# Substitutions in a minibinder against a type VI secretion system-associated lipoprotein

The target was a type VI secretion system-associated lipoprotein from Pseudomonadota.

Target sequence: MILRKNLKEQRSWLGKFLGLLLILLQGACSETPPPVPQIFLEKAYISIDPKANLDTAIAMDLLVVYEDGLVDTLFKKSALDYFENKEQILRDNPGQIDVWSWEVVPGQVVAPRSIVMTQPIPRGAVVFANYLTPGDHRIRLGKELAVQIKLGPKDFSLSPVPVDWEDAD

Starting binder sequence: MEELDAKVKKDSVGNRILKIKEKSGKIIPVYIYGVKDGILYLYDDNELVKIPLSSFEKDKDYVYFEYDGARLKLKKSQFKEMLQ

Structure prediction before any mutation:
């Protein structure tokens, strides 16, 4: 990512300049470009510390969201806010949110889970973990193909997972 | 220029994704927006990148093209998938 970002910036300067000129010529129509997929997640791995969450089970949801305005509102919520309002949120936004849910106990061995999109243009993804300890307990995902969700004693973190290159397709 | 392996994968909802293996082993997904009038359109980091198919090089088994300062090496079967 970082290496390609620098090269893109240098190479795209001339393209951005010409593209900007073309956009200015087309700006009389006031159209925005169509959205593209922003989430490519295929698999989630979960680990949970044996002393997690004051020895209490943790509800955890991974959301994939298909609409930008909803990404903006959901990403500002704490896990407490999300879980208290989950049923209303899902009811108010039919077809715009895919949810993968876990309820795990401290020290549990958790099988990896496939993440399968139901719509072609995912716009954002977020993880909420319902800890009893203070914190927002919310992390937005990027463009990872796979993620490890590490449920620690008082909060969770994400770490990268190697993805098999030589597997079929 | 660095040469990197690449391949094309179709996801469960029909998107075609160019996967690029960096030397570190990290795999970078790039959305294939489409191919039109001999131009490959890639979308990465909110930027549309246009690559003429005429710039692609071929040998017996592979197709090569430049993207983001690297030379991507793609099997011919993967190149055919990209064009569909």
């Amino acid at each position: 990512m970082i290496l390609r970002k620098n090269l893109k910036e240098q190479r795209s300067w001339l393209g951005k300049f010409l593209g900007l000129l073309l956009i200015l010529l087309q700006g009389a129509c006031s159209e925005t470009p169509p959205p593209v997929p922003q989430i490519f997640l295929e698999k989630a791995y979960i680990s949970i510390d044996p002393k997690a969450n004051l020895d209490t089970a943790i509800a955890m949801d991974l959301l994939v969201v298909y609409e930008d305005g909803l990404v903006d509102t959901l990403f500002k919520k704490s896990a407490l806010d999300y879980f208290e309002n989950k049923e209303q949120i899902l009811r108010d936004n039919p077809g715009q949110i895919d949810v993968w849910s876990w309820e795990v106990v401290p020290g549990q061995v958790v099988a990896p889970r496939s993440i399968v999109m139901t719509q072609p243009i995912p716009r954002g993804a977020v993880v909420f973990a319902n800890y009893l300890t203070p914190g927002d307990h919310r992390i937005r995902l990027g463009k990872e193909l796979a993620v490890q969700i590490k449920l620690g004693p008082k909060d969770f973190s994400l770490s990268p997972v190697p993805v098999d290159w030589e597997d079929a397709d | 220029m660095e040469e990197l392996d690449a391949k094309v994968k179709k996801d469960s909802v029909g998107n075609r994704i160019l996967k690029i293996k960096e030397k570190s082993g990290k795999i970078i997904p790039v959305y294939i927006y489409g191919v039109k009038d001999g131009i490959l359109y890639l979308y990465d980091d909110n930027e549309l990148v246009k690559i003429p198919l005429s710039s692609f090089e071929k040998d017996k088994d592979y197709v090569y093209f430049e993207y983001d300062g690297a030379r991507l090496k793609l099997k011919k079967s993967q190149f055919k998938e990209m064009l569909q």

All structures and effects on binding described here were predicted computationally, and none was measured.

## 1. I17L

Binder I17, in the second strand, packed against target F40. Predicted affinity was essentially unchanged by leucine, and the starting sequence remained the working design. The binder shifted, but L17 still met F40, suggesting that either aliphatic side chain could cover this ring.

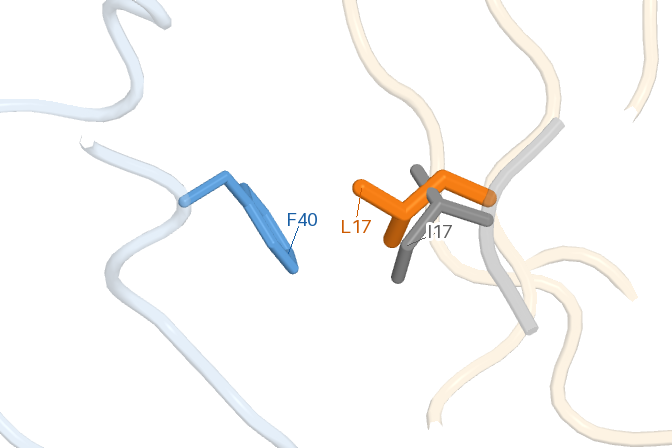
I17L is shown beside target F40, with the old side chain gray, the new one orange and target residues blue. Each close-up shows one of several predicted models, with close polar atoms joined by dashes; the text follows the consensus of the predictions, so the two can differ.

## 2. I27V+E81K

Binder I27, in the third strand, lay against target L145, V163 and W165, while E81, in the helix, had no stable target contact. Predicted affinity rose, and the variant became the working design. V27 kept the same hydrophobic partners, and K81 grazed target D169. A better fit of the smaller valine or attraction between lysine and aspartate may have helped, but the substitutions were not tested separately.

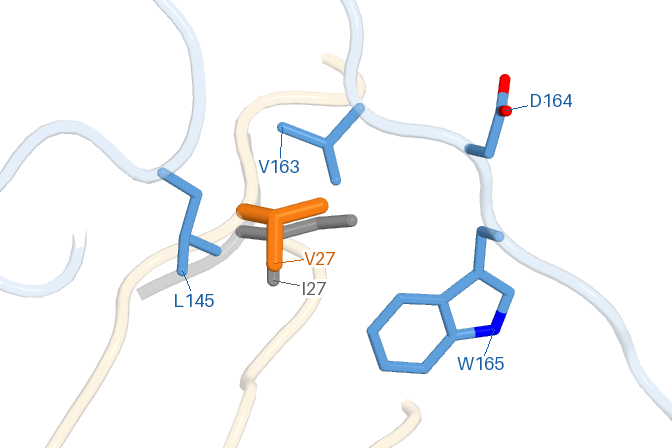
I27V is shown with target L145, V163, D164 and W165.

## 3. D11T

Binder D11, in the first strand, made no persistent contact with the target. Threonine raised predicted affinity and was carried forward. T11 also lacked a steady partner, but the binder moved and its N15 gained packing against target P120. Threonine favors strands more than aspartate does, so an indirect effect is plausible, although the contacts did not establish a cause.

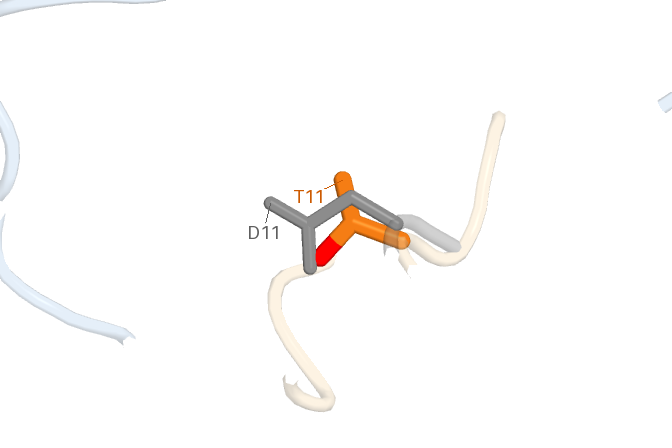
D11T is shown with the old binder laid onto the new pose and no target residue close enough to draw.

## 4. K7V

Binder K7, also in the first strand, packed on target W165 and hydrogen-bonded to the backbone of W165 and D167. Predicted affinity fell, and lysine was retained. V7 still touched W165 but made neither hydrogen bond, and binder Q78 bonded to D167 in the shifted pose. Lysine probably suited this acidic stretch because it combines a hydrocarbon stem for packing with a charged tip that donates hydrogen bonds.

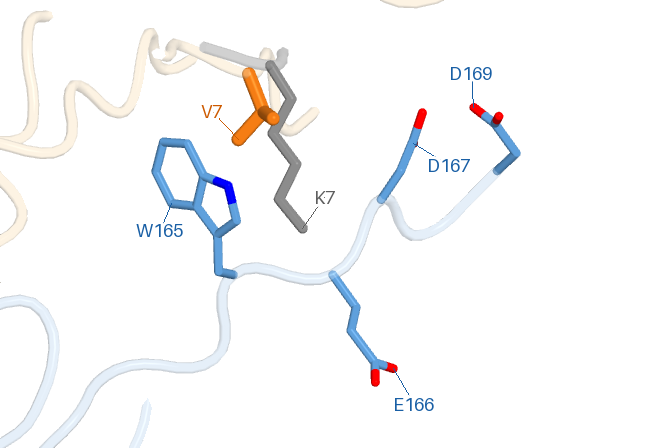
K7V is shown with target W165, E166, D167 and D169.

## 5. K19N+Y43L

Binder K19, in the second strand, formed a salt bridge with target E42 and packed on L145 and W165. Binder Y43, in the fifth strand, rested on target V36. The pair caused a large fall in predicted affinity and was discarded.

N19 kept only W165, while L43 stayed on V36. The binder moved, its Y33 left V36, and its K75 gained a salt bridge with target D169. A short polar residue may have covered the hydrophobic surface poorly at position 19, but Y43L could also have been responsible.

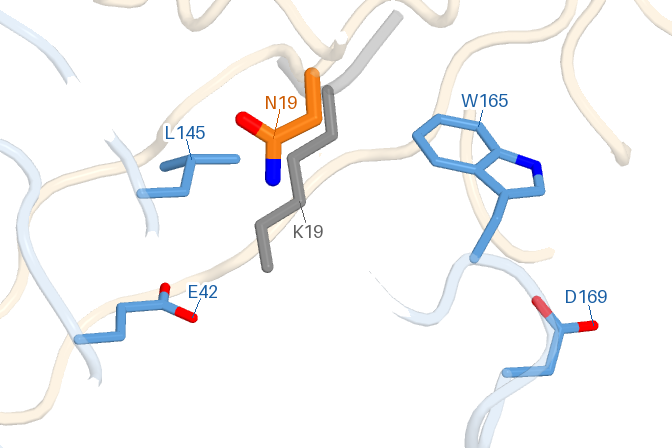
K19N is shown with target E42, L145, W165 and D169.

## 6. E2P+P29S

Binder E2, in a loop, packed on target M1 and hydrogen-bonded to its backbone. Binder P29, in the third strand, packed against target F40 and L145. Predicted affinity fell sharply, and the working design was kept. The variant could not be placed reliably on the target, leaving its contacts unknown. Serine may have been a poor replacement for proline's nonpolar ring, although the loss of E2 may also have mattered.

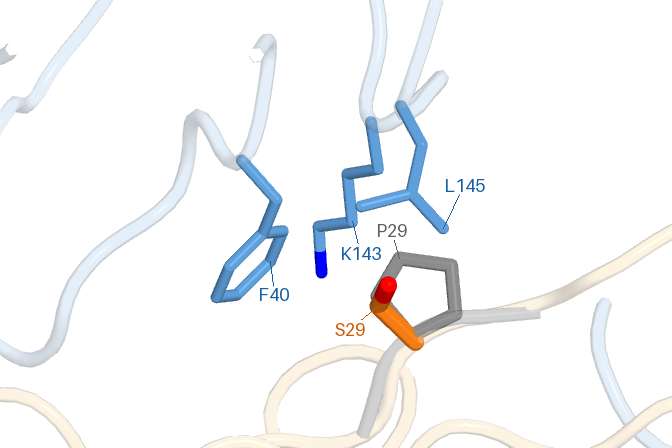
P29S is shown near target F40, K143 and L145, with the variant laid onto the earlier design's pose.

## 7. D68N+G69L

Binder D68 brushed target R4 and K8, and its loop neighbor G69 had no steady partner. These substitutions left predicted affinity about level and were not adopted. Neither N68 nor L69 engaged the target consistently, suggesting that this loop contributed little.

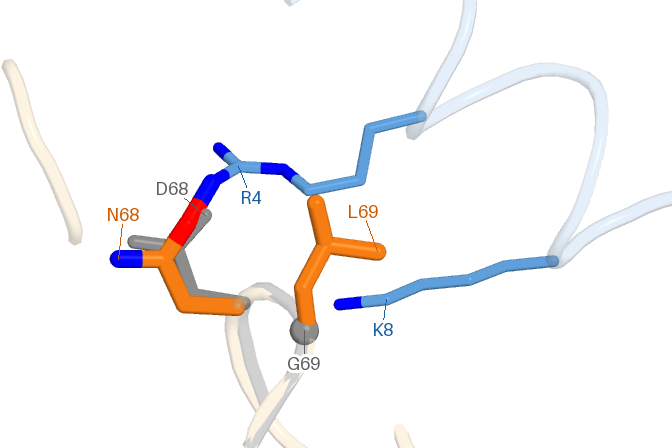
D68N+G69L is shown near target R4 and K8, with the old binder laid onto the new pose.

## 8. A6K+N15M+P29D

Binder A6, in the first strand, made marginal contact with target W165. Binder N15, in the second, packed on target P120 and hydrogen-bonded to its backbone, while binder P29 lay against target F40 and L145. A steep fall in predicted affinity followed, and the variant was set aside.

No dependable binding geometry emerged. Methionine lacks asparagine's hydrogen-bonding amide, and aspartate would bring charge to a hydrophobic patch. Both polar replacements of P29 had now accompanied large predicted losses, but neither was isolated from other substitutions.

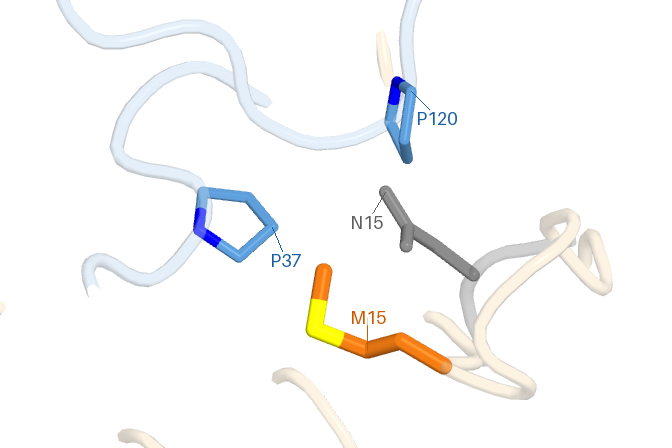
N15M is shown near target P37 and P120, with the variant laid onto the earlier design's pose.

## 9. N46G

In the working design, binder loop residue N46 only skimmed target Q38 and K143. Glycine made little difference to predicted affinity and was not kept. G46 had no stable contact, but the binder shifted and its D44 formed a salt bridge with K143. The asparagine side chain thus appeared dispensable.

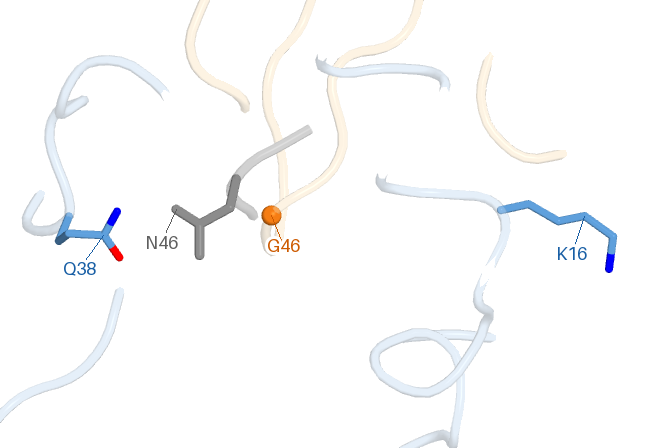
N46G is shown with target K16 and Q38.

## 10. E22D

Binder E22, in the second strand, lightly touched target K8. Predicted affinity held steady with aspartate, and the working design stood. The shorter D22 preserved the charge but lost the contact, which had probably been too slight to matter.

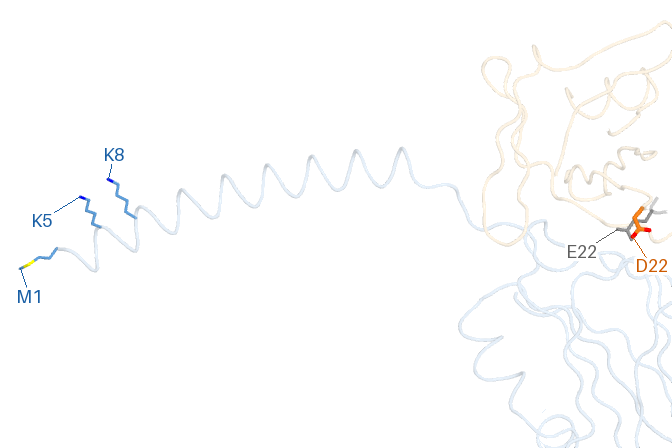
E22D is shown with target M1, K5 and K8.

## 11. V13A+K19I+Y43R

Binder loop residue V13 packed on target T118, Q119 and P120. Binder K19 paired with target E42 and lay against L145 and W165, while binder Y43 covered target V36. Together the substitutions produced a rise in predicted affinity, and this variant became the working design.

A13 packed on target M117 and P120, I19 kept only W165, and R43 retained V36 while hydrogen-bonding to the backbone of target P34. As the binder moved, its K9 gained packing on L145, its T11 reached target F40, and its S12 bonded to the backbone of target I115. Binder N15 stopped packing on P120, and binder Y31 left F40.

In this pose, K9 formed a salt bridge with E42, so that target charge had a partner without K19. The smaller alanine may have let the loop settle differently, and arginine could both pack and donate a hydrogen bond, but no single substitution could be credited.

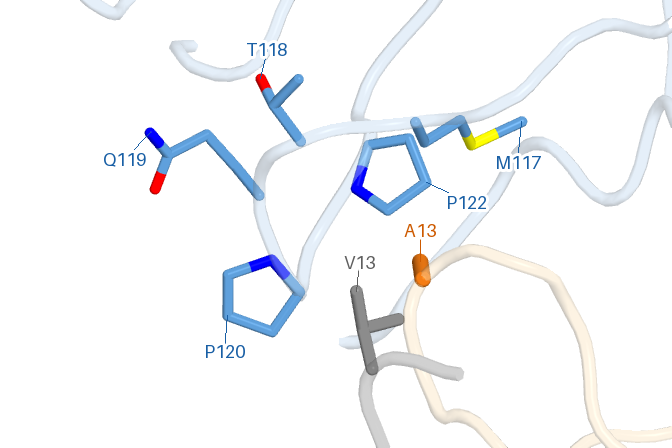
V13A is shown with target M117, T118, Q119, P120 and P122.

## 12. K75G

Binder K75, in the eighth strand, made glancing contact with target D167. Removing the side chain had no clear effect on predicted affinity, so the working design was unchanged. G75 had no lasting target contact, consistent with a peripheral role for this position.

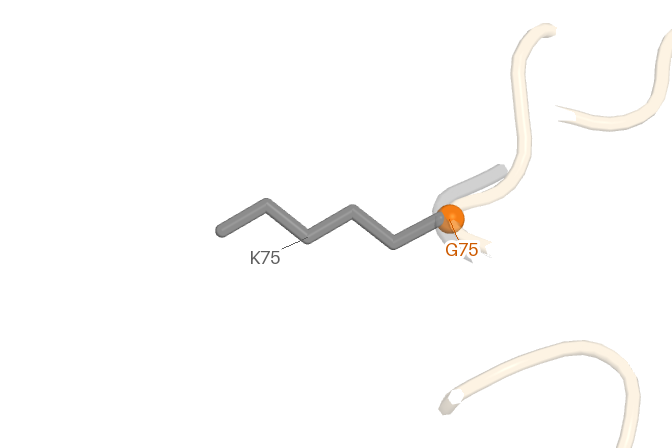
K75G is shown with the old binder laid onto the new pose and no target residue close enough to draw.

## 13. I19M+Y31M

Binder I19 packed on target W165, and binder Y31, in the third strand, on target V36 and P37. Predicted affinity fell markedly, and both original residues were retained.

M19 reached target L145 as well as W165, and M31 kept both partners. However, binder K9 lost its packing on L145, binder T11 left target F40, and binder S12 lost its bond to target I115. The longer M19 may have competed with K9, or flexible M31 may have supported the pose less well than an aromatic ring.

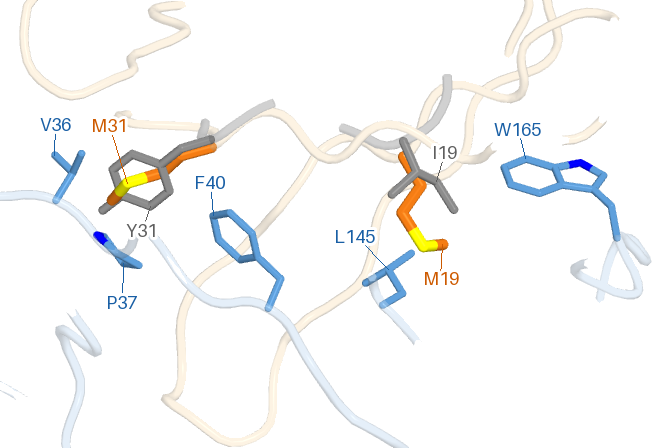
I19M+Y31M is shown with target V36, P37, F40, L145 and W165.

## 14. K9R

Binder K9, in the first strand, formed a salt bridge with target E42 and packed on L145. Predicted affinity was similar with arginine, which was not carried forward. R9 preserved the salt bridge and exchanged the packing for a hydrogen bond to the backbone of target D164. Binder K7 gained a salt bridge with target E166, while binder D5 left target W165. These gains and losses may have balanced.

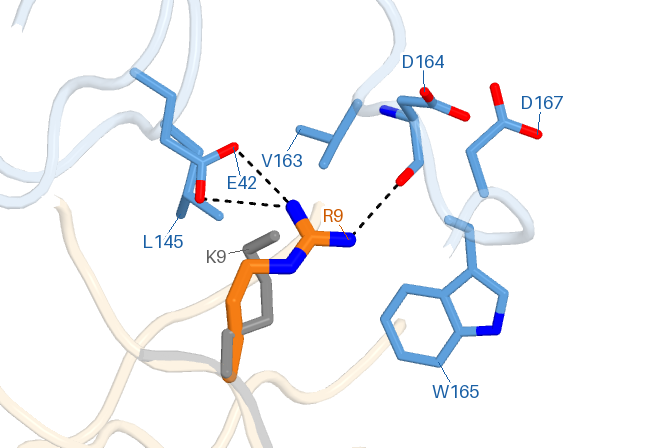
K9R is shown with target E42, L145, V163, D164, W165 and D167.

## 15. I19Y+Y31L

Binder I19 rested on target W165, and binder Y31 on target V36 and P37. This combination brought a large fall in predicted affinity and was dropped.

Y19 hydrogen-bonded to target E42 and packed on L145 and W165, while L31 kept V36 and P37. The binder shifted and lost the same K9, T11 and S12 contacts as in variant 13. Both variants enlarged residue 19 and removed the ring at 31, so either change could explain the shared pattern.

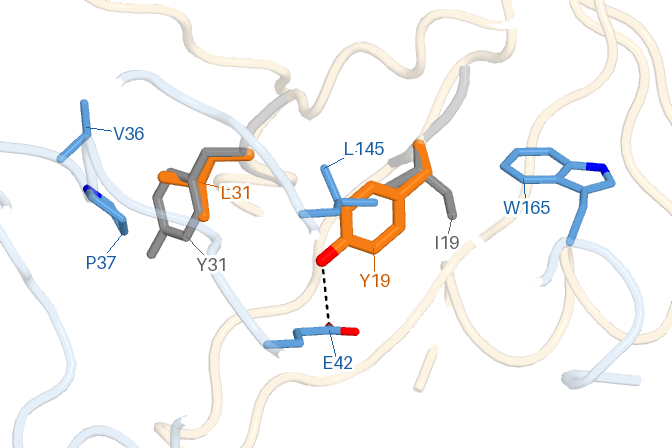
I19Y+Y31L is shown near target V36, P37, E42, L145 and W165, with the old binder laid onto the new pose.

## Final design and target preferences

Variant 11 was the best design, carrying D11T+V13A+K19I+I27V+Y43R+E81K. Its interface was modelled confidently, and its predicted affinity was far above that of the starting binder.

Final binder sequence: MEELDAKVKKTSAGNRILIIKEKSGKVIPVYIYGVKDGILYLRDDNELVKIPLSSFEKDKDYVYFEYDGARLKLKKSQFKKMLQ

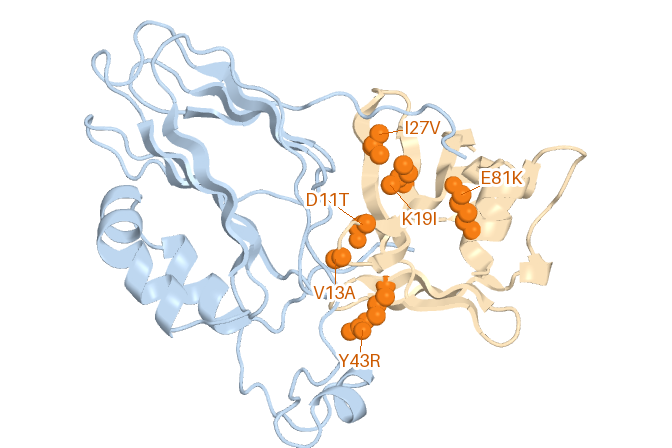
The final complex is shown with the target pale blue, the binder pale orange and side chains that differ from the start as orange spheres.

The predictions favored nonpolar cover for the target's exposed hydrophobic residues. Target W165 was met by binder D5, K7, I19, K21 and V27, with V27 also covering L145 and V163. Target F40 was covered by binder T11, P29 and an aliphatic residue at 17, where isoleucine and leucine were comparable. Target V36 and P37 lay against binder Y31.

Around these patches, the favored design offered polar partners to the target backbone: binder K7 to W165, S12 to I115 and M117, N15 to P120, and R43 to P34, with the small A13 fitting against M117 and P120. Either lysine or arginine at binder position 9 suited target E42. Binder D44 and D45 paired with target K143 and R123, respectively, and both bonded to Q38, although neither was varied.

The predictions argued against valine in place of binder K7. Less certainly, because the substitutions came in combinations, they disfavored polar residues at binder position 29, methionine at 15, asparagine at 19 with leucine at 43, and a larger residue at 19 with loss of Y31. The changes tried at binder positions 22, 46, 68, 69 and 75 offered no predicted advantage.